The target is the bacterial ribonuclease VapC.

Target sequence: MSMVVDCSIVIRLLAARREDDLLRRRLARRVHAPALVDAEVSSVVRGLSITSKPGVRITPERAERMLVRYQALRITRHAMAPLQSRAYALRNNFTAYDAMYVALAEALDLPLLTDDAKFAKAVGHNARIIHYPRDE

Starting nanobody, numbered sequentially along the chain: QVQLVESGGGLVQPGGSLRLSCAASGRGVNKIVLNWVRQPPGKGLEWVSGINSNGNITTYADSVEGRFTIIRDNDKKMVYLQMTSLKTEDTAVYYCARTDRKKGEYYYEGQGTQVTVSS

Structure prediction before any mutation:
Amino acid sequence: MSMVVDCSIVIRLLAARREDDLLRRRLARRVHAPALVDAEVSSVVRGLSITSKPGVRITPERAERMLVRYQALRITRHAMAPLQSRAYALRNNFTAYDAMYVALAEALDLPLLTDDAKFAKAVGHNARIIHYPRDE
Amino acid sequence: QVQLVESGGGLVQPGGSLRLSCAASGRGVNKIVLNWVRQPPGKGLEWVSGINSNGNITTYADSVEGRFTIIRDNDKKMVYLQMTSLKTEDTAVYYCARTDRKKGEYYYEGQGTQVTVSS
């Protein structure tokens, strides 16, 4: 199954929780994302490493294992420059970062899989949004 | 219903060039995203390149970027894949495809066109 995934879905794949076992099987081989996903994943792993919230903080060793697992994911990364004009046209509904995912899904004519409600609630775009896990 | 028919494959040496053609027909063919996908021997389907309905956005797999160019002529209902600097790993059956965006699958009906890159 081919689809565009956002950072939220990638983090679920890295966390390897039992509730996401079917998600991991479906996405193990063939996903698309804008190249900026690399920076967003790094930002989330950093945040988990330095947070003061009780029970959320991960060790440097776990962070490193998550990044090794990330390197093993088969992500087809897309350059963002061809998407800039469409992302700008979406400016009233999305940040530029989020618009890259939507514009890529439109350009590929593939669904965008996300666990973030902001994509499912947004209007003014032509992407098919699959809101995990609620649409499952 | 959209029909897609591929042609232009052949045997070339590494470093050579080919141009693949996709003749598109049916209602709404000028309004859909069209893709080239390929199936290397003994492997699964691999996305190569895509072009949006008016041709102003093109996308490429990392493995072919800079070497392949997708082109669309909506007046003639043709999509082309200009391939240059061909490598043995480009050997595959090439298909012209659209997506089923509800299922996230590539849909193609043609026989494909064989590209073989061999010294």

All structures and effects on binding described here are predicted by computation, and none has been measured.

The first variant carries V33F and I57Q. In the starting nanobody, which serves as the template, Val33 rests against the target's Asp109, and Ile57 grazes its Pro82, Arg86 and Ala107. The pair is predicted to diminish binding and is dropped. No reliable bound structure emerges, and neither mutation can be blamed alone.

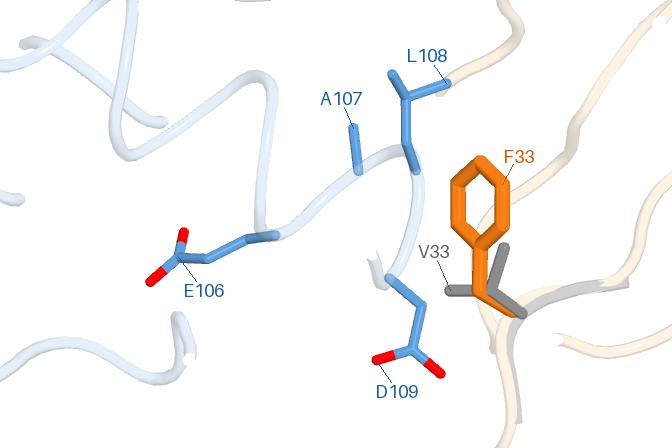
V33F is laid onto the template's pose, with the old side chain gray, the new one orange, and target residues Glu106 to Asp109 blue. The close-ups each come from a single predicted structure, whose polar contacts are dashed; the text follows the consensus of the predictions, so the two can differ.

V33L changes only the valine that meets the target's Asp109. This variant is predicted to bind worse, so Val33 stays. Its placement is uncertain, but since leucine is also hydrophobic, the likely problem is its greater length or different branching.

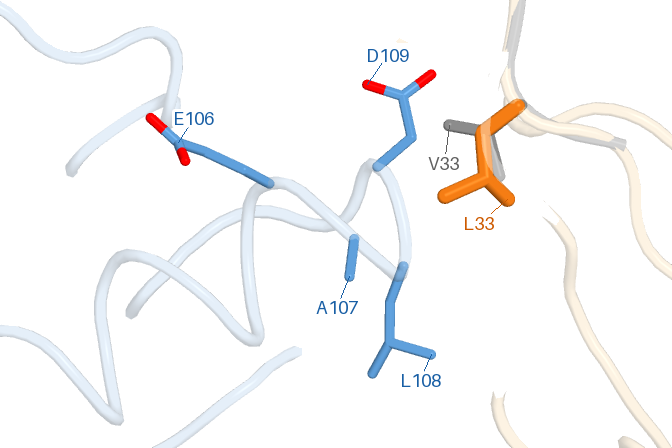
V33L is laid onto the template's pose beside target residues Glu106 to Asp109.

Y106V replaces a binder tyrosine that lightly brushes the target's Ser2, His32 and Leu110. The result is a poorer predicted binder, and Tyr106 is retained. The variant has no dependable pose, and the tyrosine's faint contacts do not explain the loss.

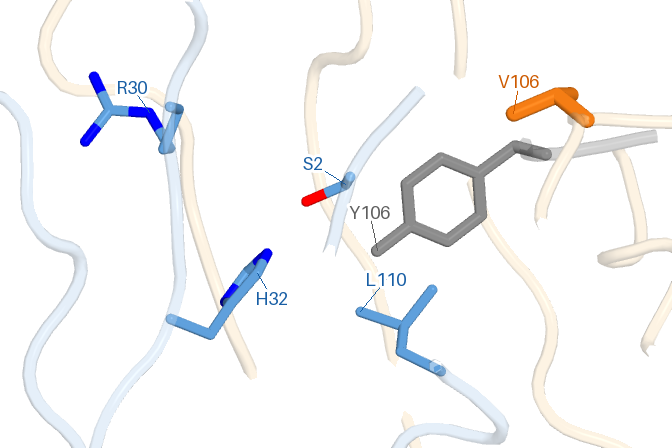
Y106V is shown with the target's Ser2, Arg30, His32 and Leu110.

V33S and R101Y alter two binder residues that lie against the target's Asp109. Arg101 also forms a salt bridge with that aspartate and a hydrogen bond to the backbone of the target's Asn126. Together the mutations are predicted to diminish binding, and neither is kept. The new contacts are unresolved, so the cost could come from either position.

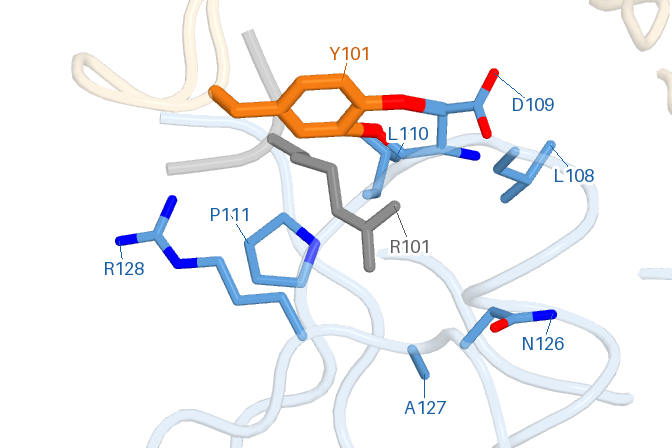
R101Y is shown among target residues including Asp109, Asn126 and Arg128.

R101N on its own removes the same arginine, with its links to the target's Asp109 and Asn126. Predicted binding is about the same, and the template keeps Arg101. The salt bridge may matter less than it appears to, though the variant cannot be placed well enough to tell whether asparagine compensates.

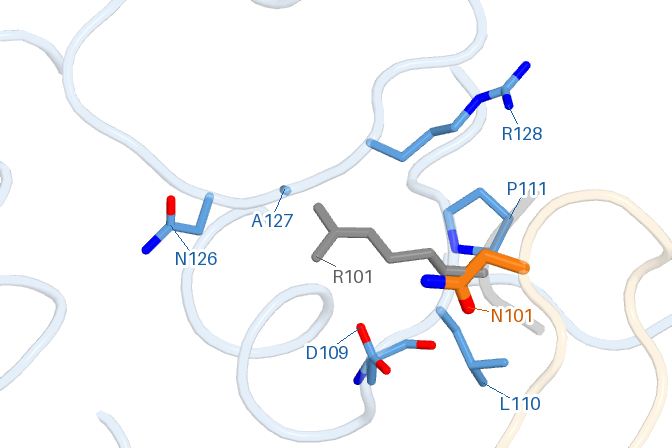
R101N is laid onto the template's pose near the target's Asp109, Asn126 and Arg128.

The next variant combines N56L and G104D. The binder's Asn56 has no steady partner, while its Gly104 makes a backbone-to-backbone hydrogen bond with the target's Ser2. This variant is predicted to bind far better and becomes the template. The nanobody shifts, with Asp104 lying against the target's Met1 and forming a salt bridge with its Arg128, and Leu56 just reaching its Pro82.

Elsewhere, the binder's Ile57 settles on the target's Pro82, its Thr99 meets the target's Met1, and its Asp62 pairs with the target's Arg74. Packing is lost between binder Trp47 and target His32, and between binder Arg101 and target Asp109. The new charge pairs plausibly help, but the gain cannot be assigned to one mutation.

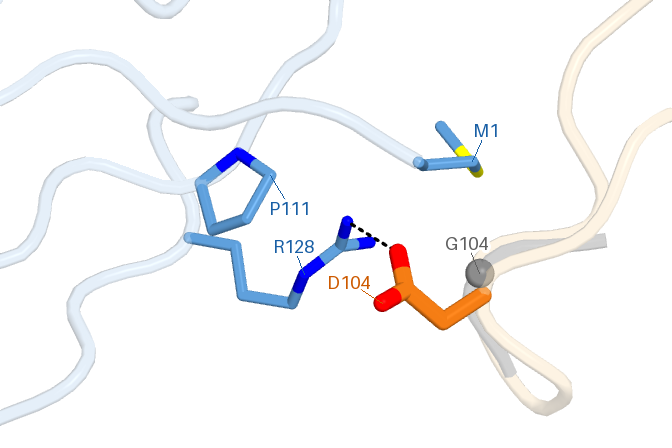
G104D is shown near the target's Met1, Pro111 and Arg128, with the old binder laid onto the new pose.

T99R replaces a threonine that sits against the target's Met1 and Asp109 and hydrogen-bonds to the latter. The mutation is predicted to diminish binding and is set aside. Arginine touches both residues but lacks the hydrogen bond. The binder's Leu56 gains packing with target Pro82, while its Val33 and Tyr106 lose theirs with target Leu108 and Met1, respectively. A positive charge near an aspartate apparently does not make up for a short, well-placed hydroxyl.

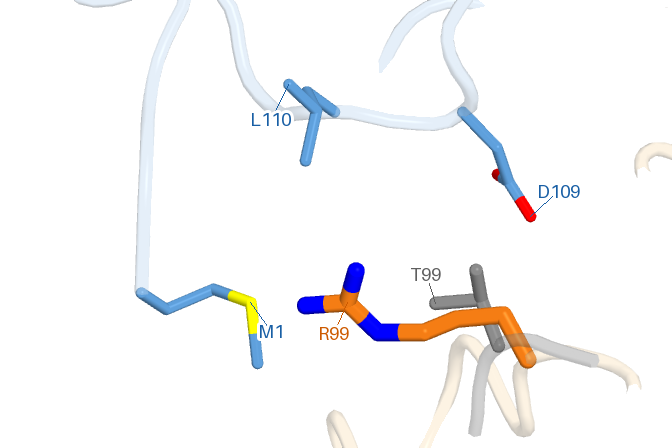
T99R is shown with the target's Met1, Asp109 and Leu110.

T99W puts tryptophan in place of the same threonine, next to the target's Met1 and Asp109. This is a far poorer predicted binder, so Thr99 remains. No trustworthy pose is found, but the large ring probably cannot fit or reproduce the hydroxyl's bond.

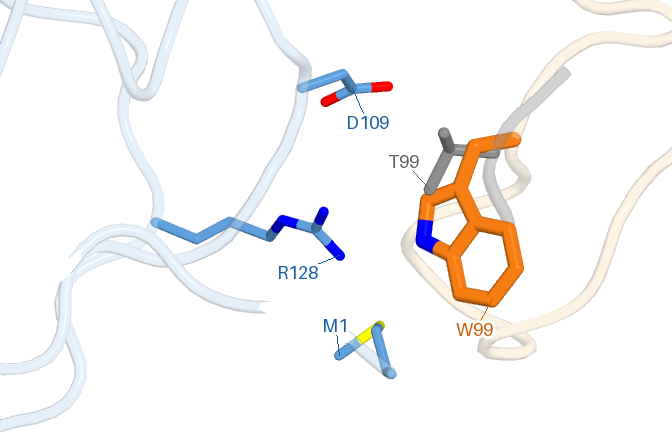
T99W is shown with the target's Met1, Asp109 and Arg128.

V33Y and D104N come together. In the template, Val33 contacts the target's Leu108 and Asp109, while Asp104 touches its Met1 and pairs with its Arg128. The variant is predicted to bind far worse and is discarded. With two changes and no clear pose, this result alone cannot locate the cause.

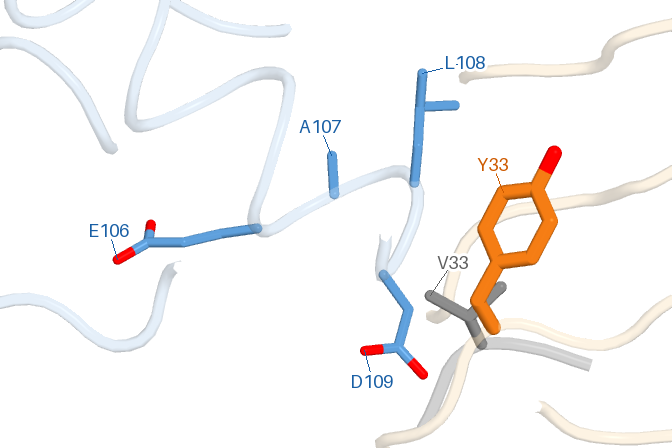
V33Y, from the double variant, is shown beside target residues Glu106 to Asp109.

V33Y alone replaces the valine lying against the target's Leu108 and Asp109. It too is predicted to diminish binding greatly, so the tyrosine suffices to explain the previous loss, and Val33 stays. Its contacts are uncertain, but the earlier leucine result also suggests little room for a larger side chain.

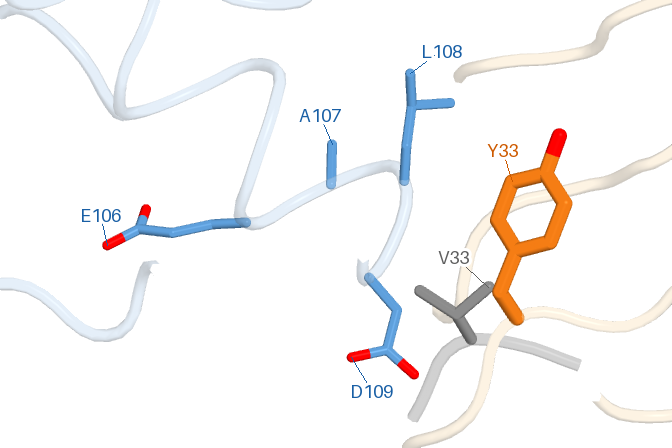
V33Y is shown with the target's Glu106, Ala107, Leu108 and Asp109.

D104G and Y106F change two binder residues that rest on the target's Met1, with Asp104 also bridging to its Arg128. The variant is predicted to bind worse, leaving the template unchanged. Both new residues only skim Met1, and the salt bridge is gone. Either mutation could be responsible for the loss.

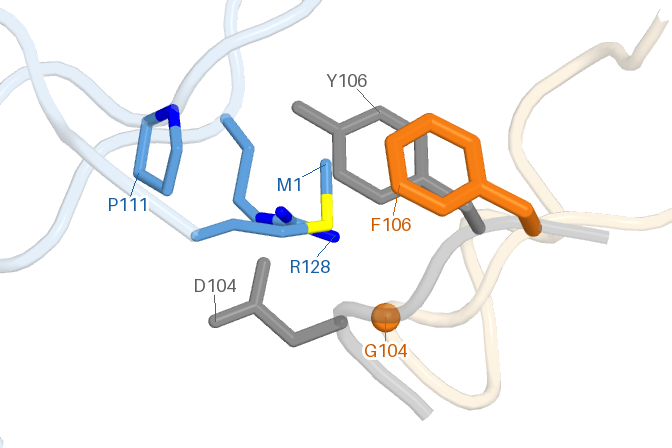
D104G and Y106F are shown with the target's Met1, Pro111 and Arg128.

L56K swaps out a leucine that makes only glancing contact with the target's Pro82. The outcome is a much poorer predicted binder, and Leu56 is kept. A charge may be unwelcome near this nonpolar residue, but the variant has no reliable pose, and so light a contact does not explain so large an effect.

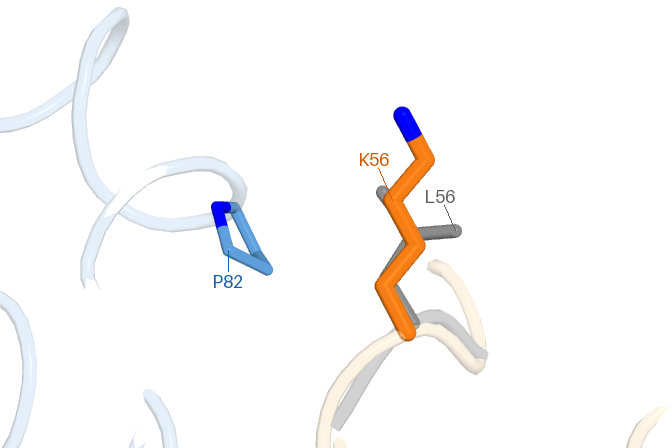
L56K is shown beside the target's Pro82.

I57H changes the neighboring isoleucine, which sits against the target's Pro82. It is predicted to diminish binding sharply and is not carried forward. The new contacts cannot be established, though a flat, more polar histidine is probably a poor substitute for an aliphatic side chain against proline.

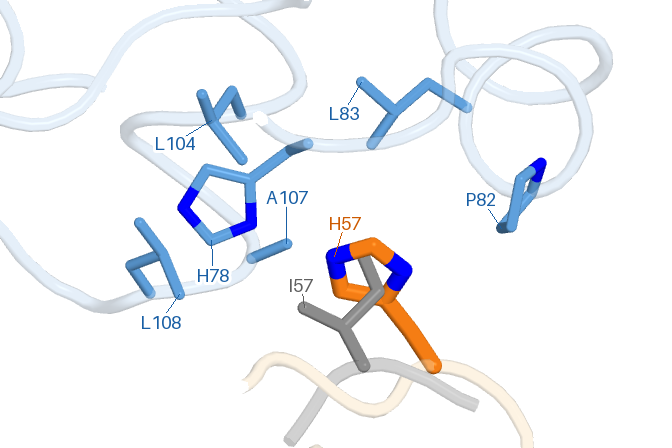
I57H is shown among target residues including His78, Pro82, Leu83 and Ala107.

T99Y again replaces the threonine that touches the target's Met1 and hydrogen-bonds to its Asp109. The variant is predicted to bind far worse, and the template stands. It yields no convincing pose. Tyrosine has a hydroxyl, but holds it much farther from the backbone, and all three larger replacements suggest that this position needs a compact residue.

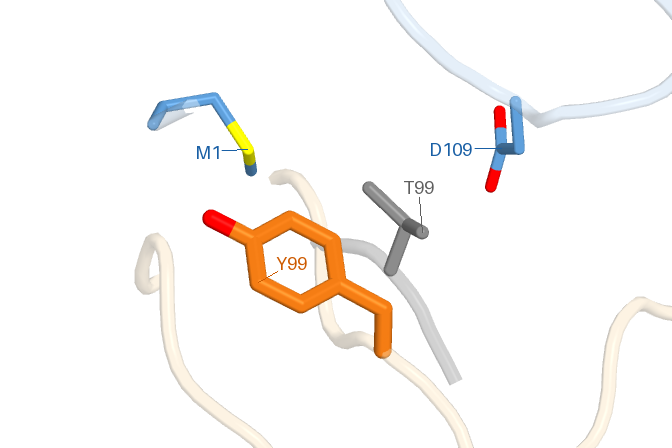
T99Y is shown with the target's Met1 and Asp109.

D104N, now alone, neutralizes the aspartate that lies on the target's Met1 and forms a salt bridge with its Arg128. The mutation is predicted to boost binding and enters the template. Asn104 hydrogen-bonds to Arg128, and the binder's Arg101 now packs against that same arginine despite their like charges. An amide of similar size preserves a polar link, and together with the added packing this may outweigh the lost salt bridge.

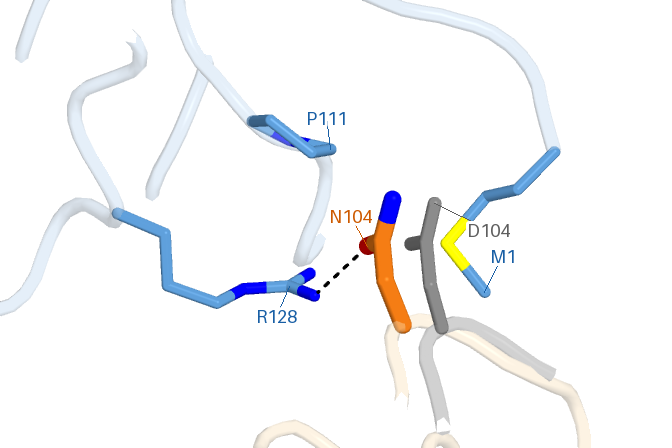
D104N is shown with the target's Met1, Pro111 and Arg128.

N52F replaces a binder asparagine that rests against the target's Ala107. This gives a far poorer predicted binder and is dropped. The bound arrangement is uncertain, but a phenyl ring is probably too bulky this close to the target's helix.

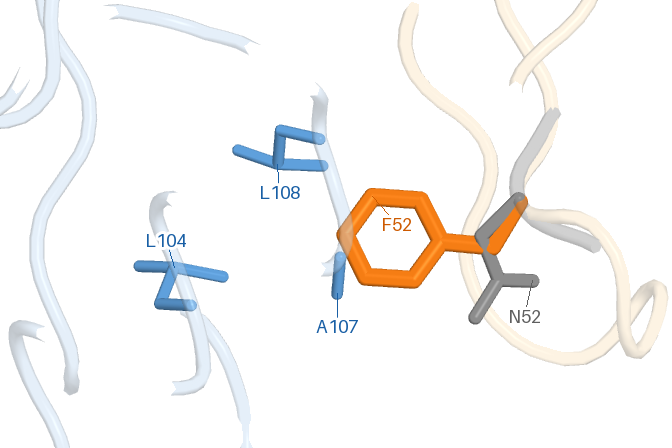
N52F is laid onto the template's pose near the target's Leu104, Ala107 and Leu108.

N104G removes the side chain that hydrogen-bonds to the target's Arg128. The variant is predicted to bind worse, so Asn104 stays. Glycine scarcely reaches the target's Met1 and Arg128, and the binder's Arg101 no longer lies against Arg128. Separating the two positive charges apparently does not repay the lost bond and packing.

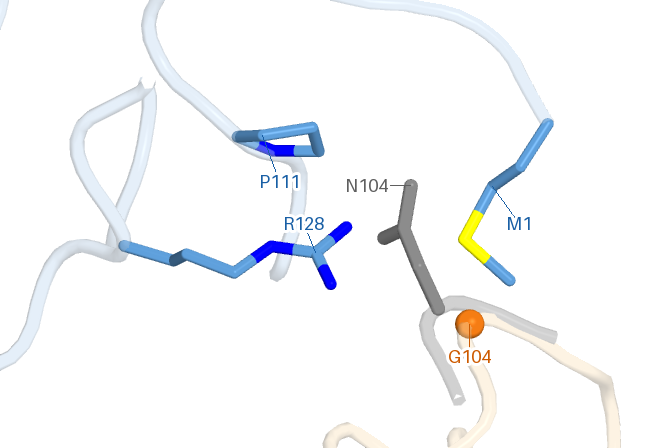
N104G is shown with the target's Met1, Pro111 and Arg128.

N52S shortens the asparagine next to the target's Ala107. It is predicted to boost binding and joins the template. Ser52 keeps the contact with Ala107, and the binder's Ile57 now also reaches the target's Leu83. A smaller residue may let the surfaces settle closer, which would also fit the result with phenylalanine.

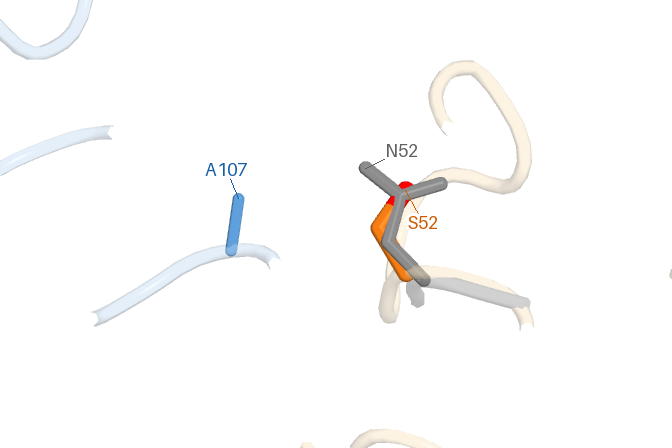
N52S is shown beside the target's Ala107.

The best design overall carries N52S, N56L and G104N relative to the start. It is predicted to bind far better than the starting nanobody, and its interface is modelled with confidence.

Final sequence: QVQLVESGGGLVQPGGSLRLSCAASGRGVNKIVLNWVRQPPGKGLEWVSGISSNGLITTYADSVEGRFTIIRDNDKKMVYLQMTSLKTEDTAVYYCARTDRKKNEYYYEGQGTQVTVSS

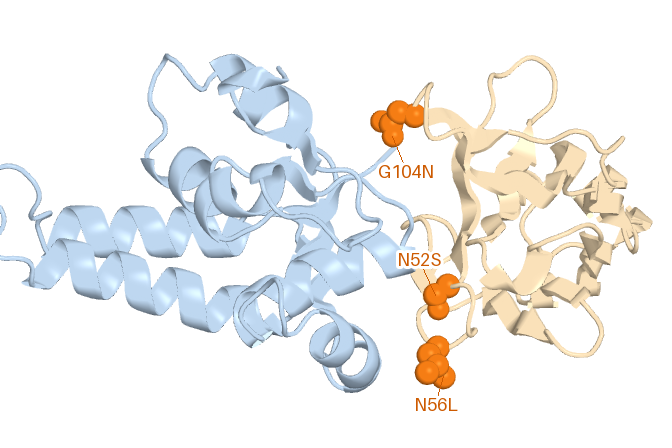
The final complex is shown with the target pale blue, the binder pale orange, and the side chains that differ from the start as orange spheres.

The predictions favor compact side chains facing the target's stretch from Ala107 to Asp109. On the binder, that means serine at 52, valine at 33, and threonine at 99, whose hydrogen bond goes to the target's Asp109. They also favor aliphatic residues near the target's Pro82 and Leu83, with the binder's Ile57 supplying the packing and its Leu56 preferred to lysine.

At binder position 104, the predictions favor a short polar partner for the target's Arg128, with asparagine ahead of both aspartate and glycine. The binder's Thr99, Asn104 and Tyr106 all lie against the target's Met1. Its Asp62 forms salt bridges with the target's Arg30 and Arg74, though no variant tests them. Its Arg101 engages the target's Asp109, Asn126 and Arg128, although asparagine does about as well there in the starting nanobody.

The changes to avoid, according to these predictions, are aromatic rings at binder positions 33, 52 and 99, longer side chains at 33 and 99, lysine at 56, histidine at 57, glycine at 104 and valine at 106.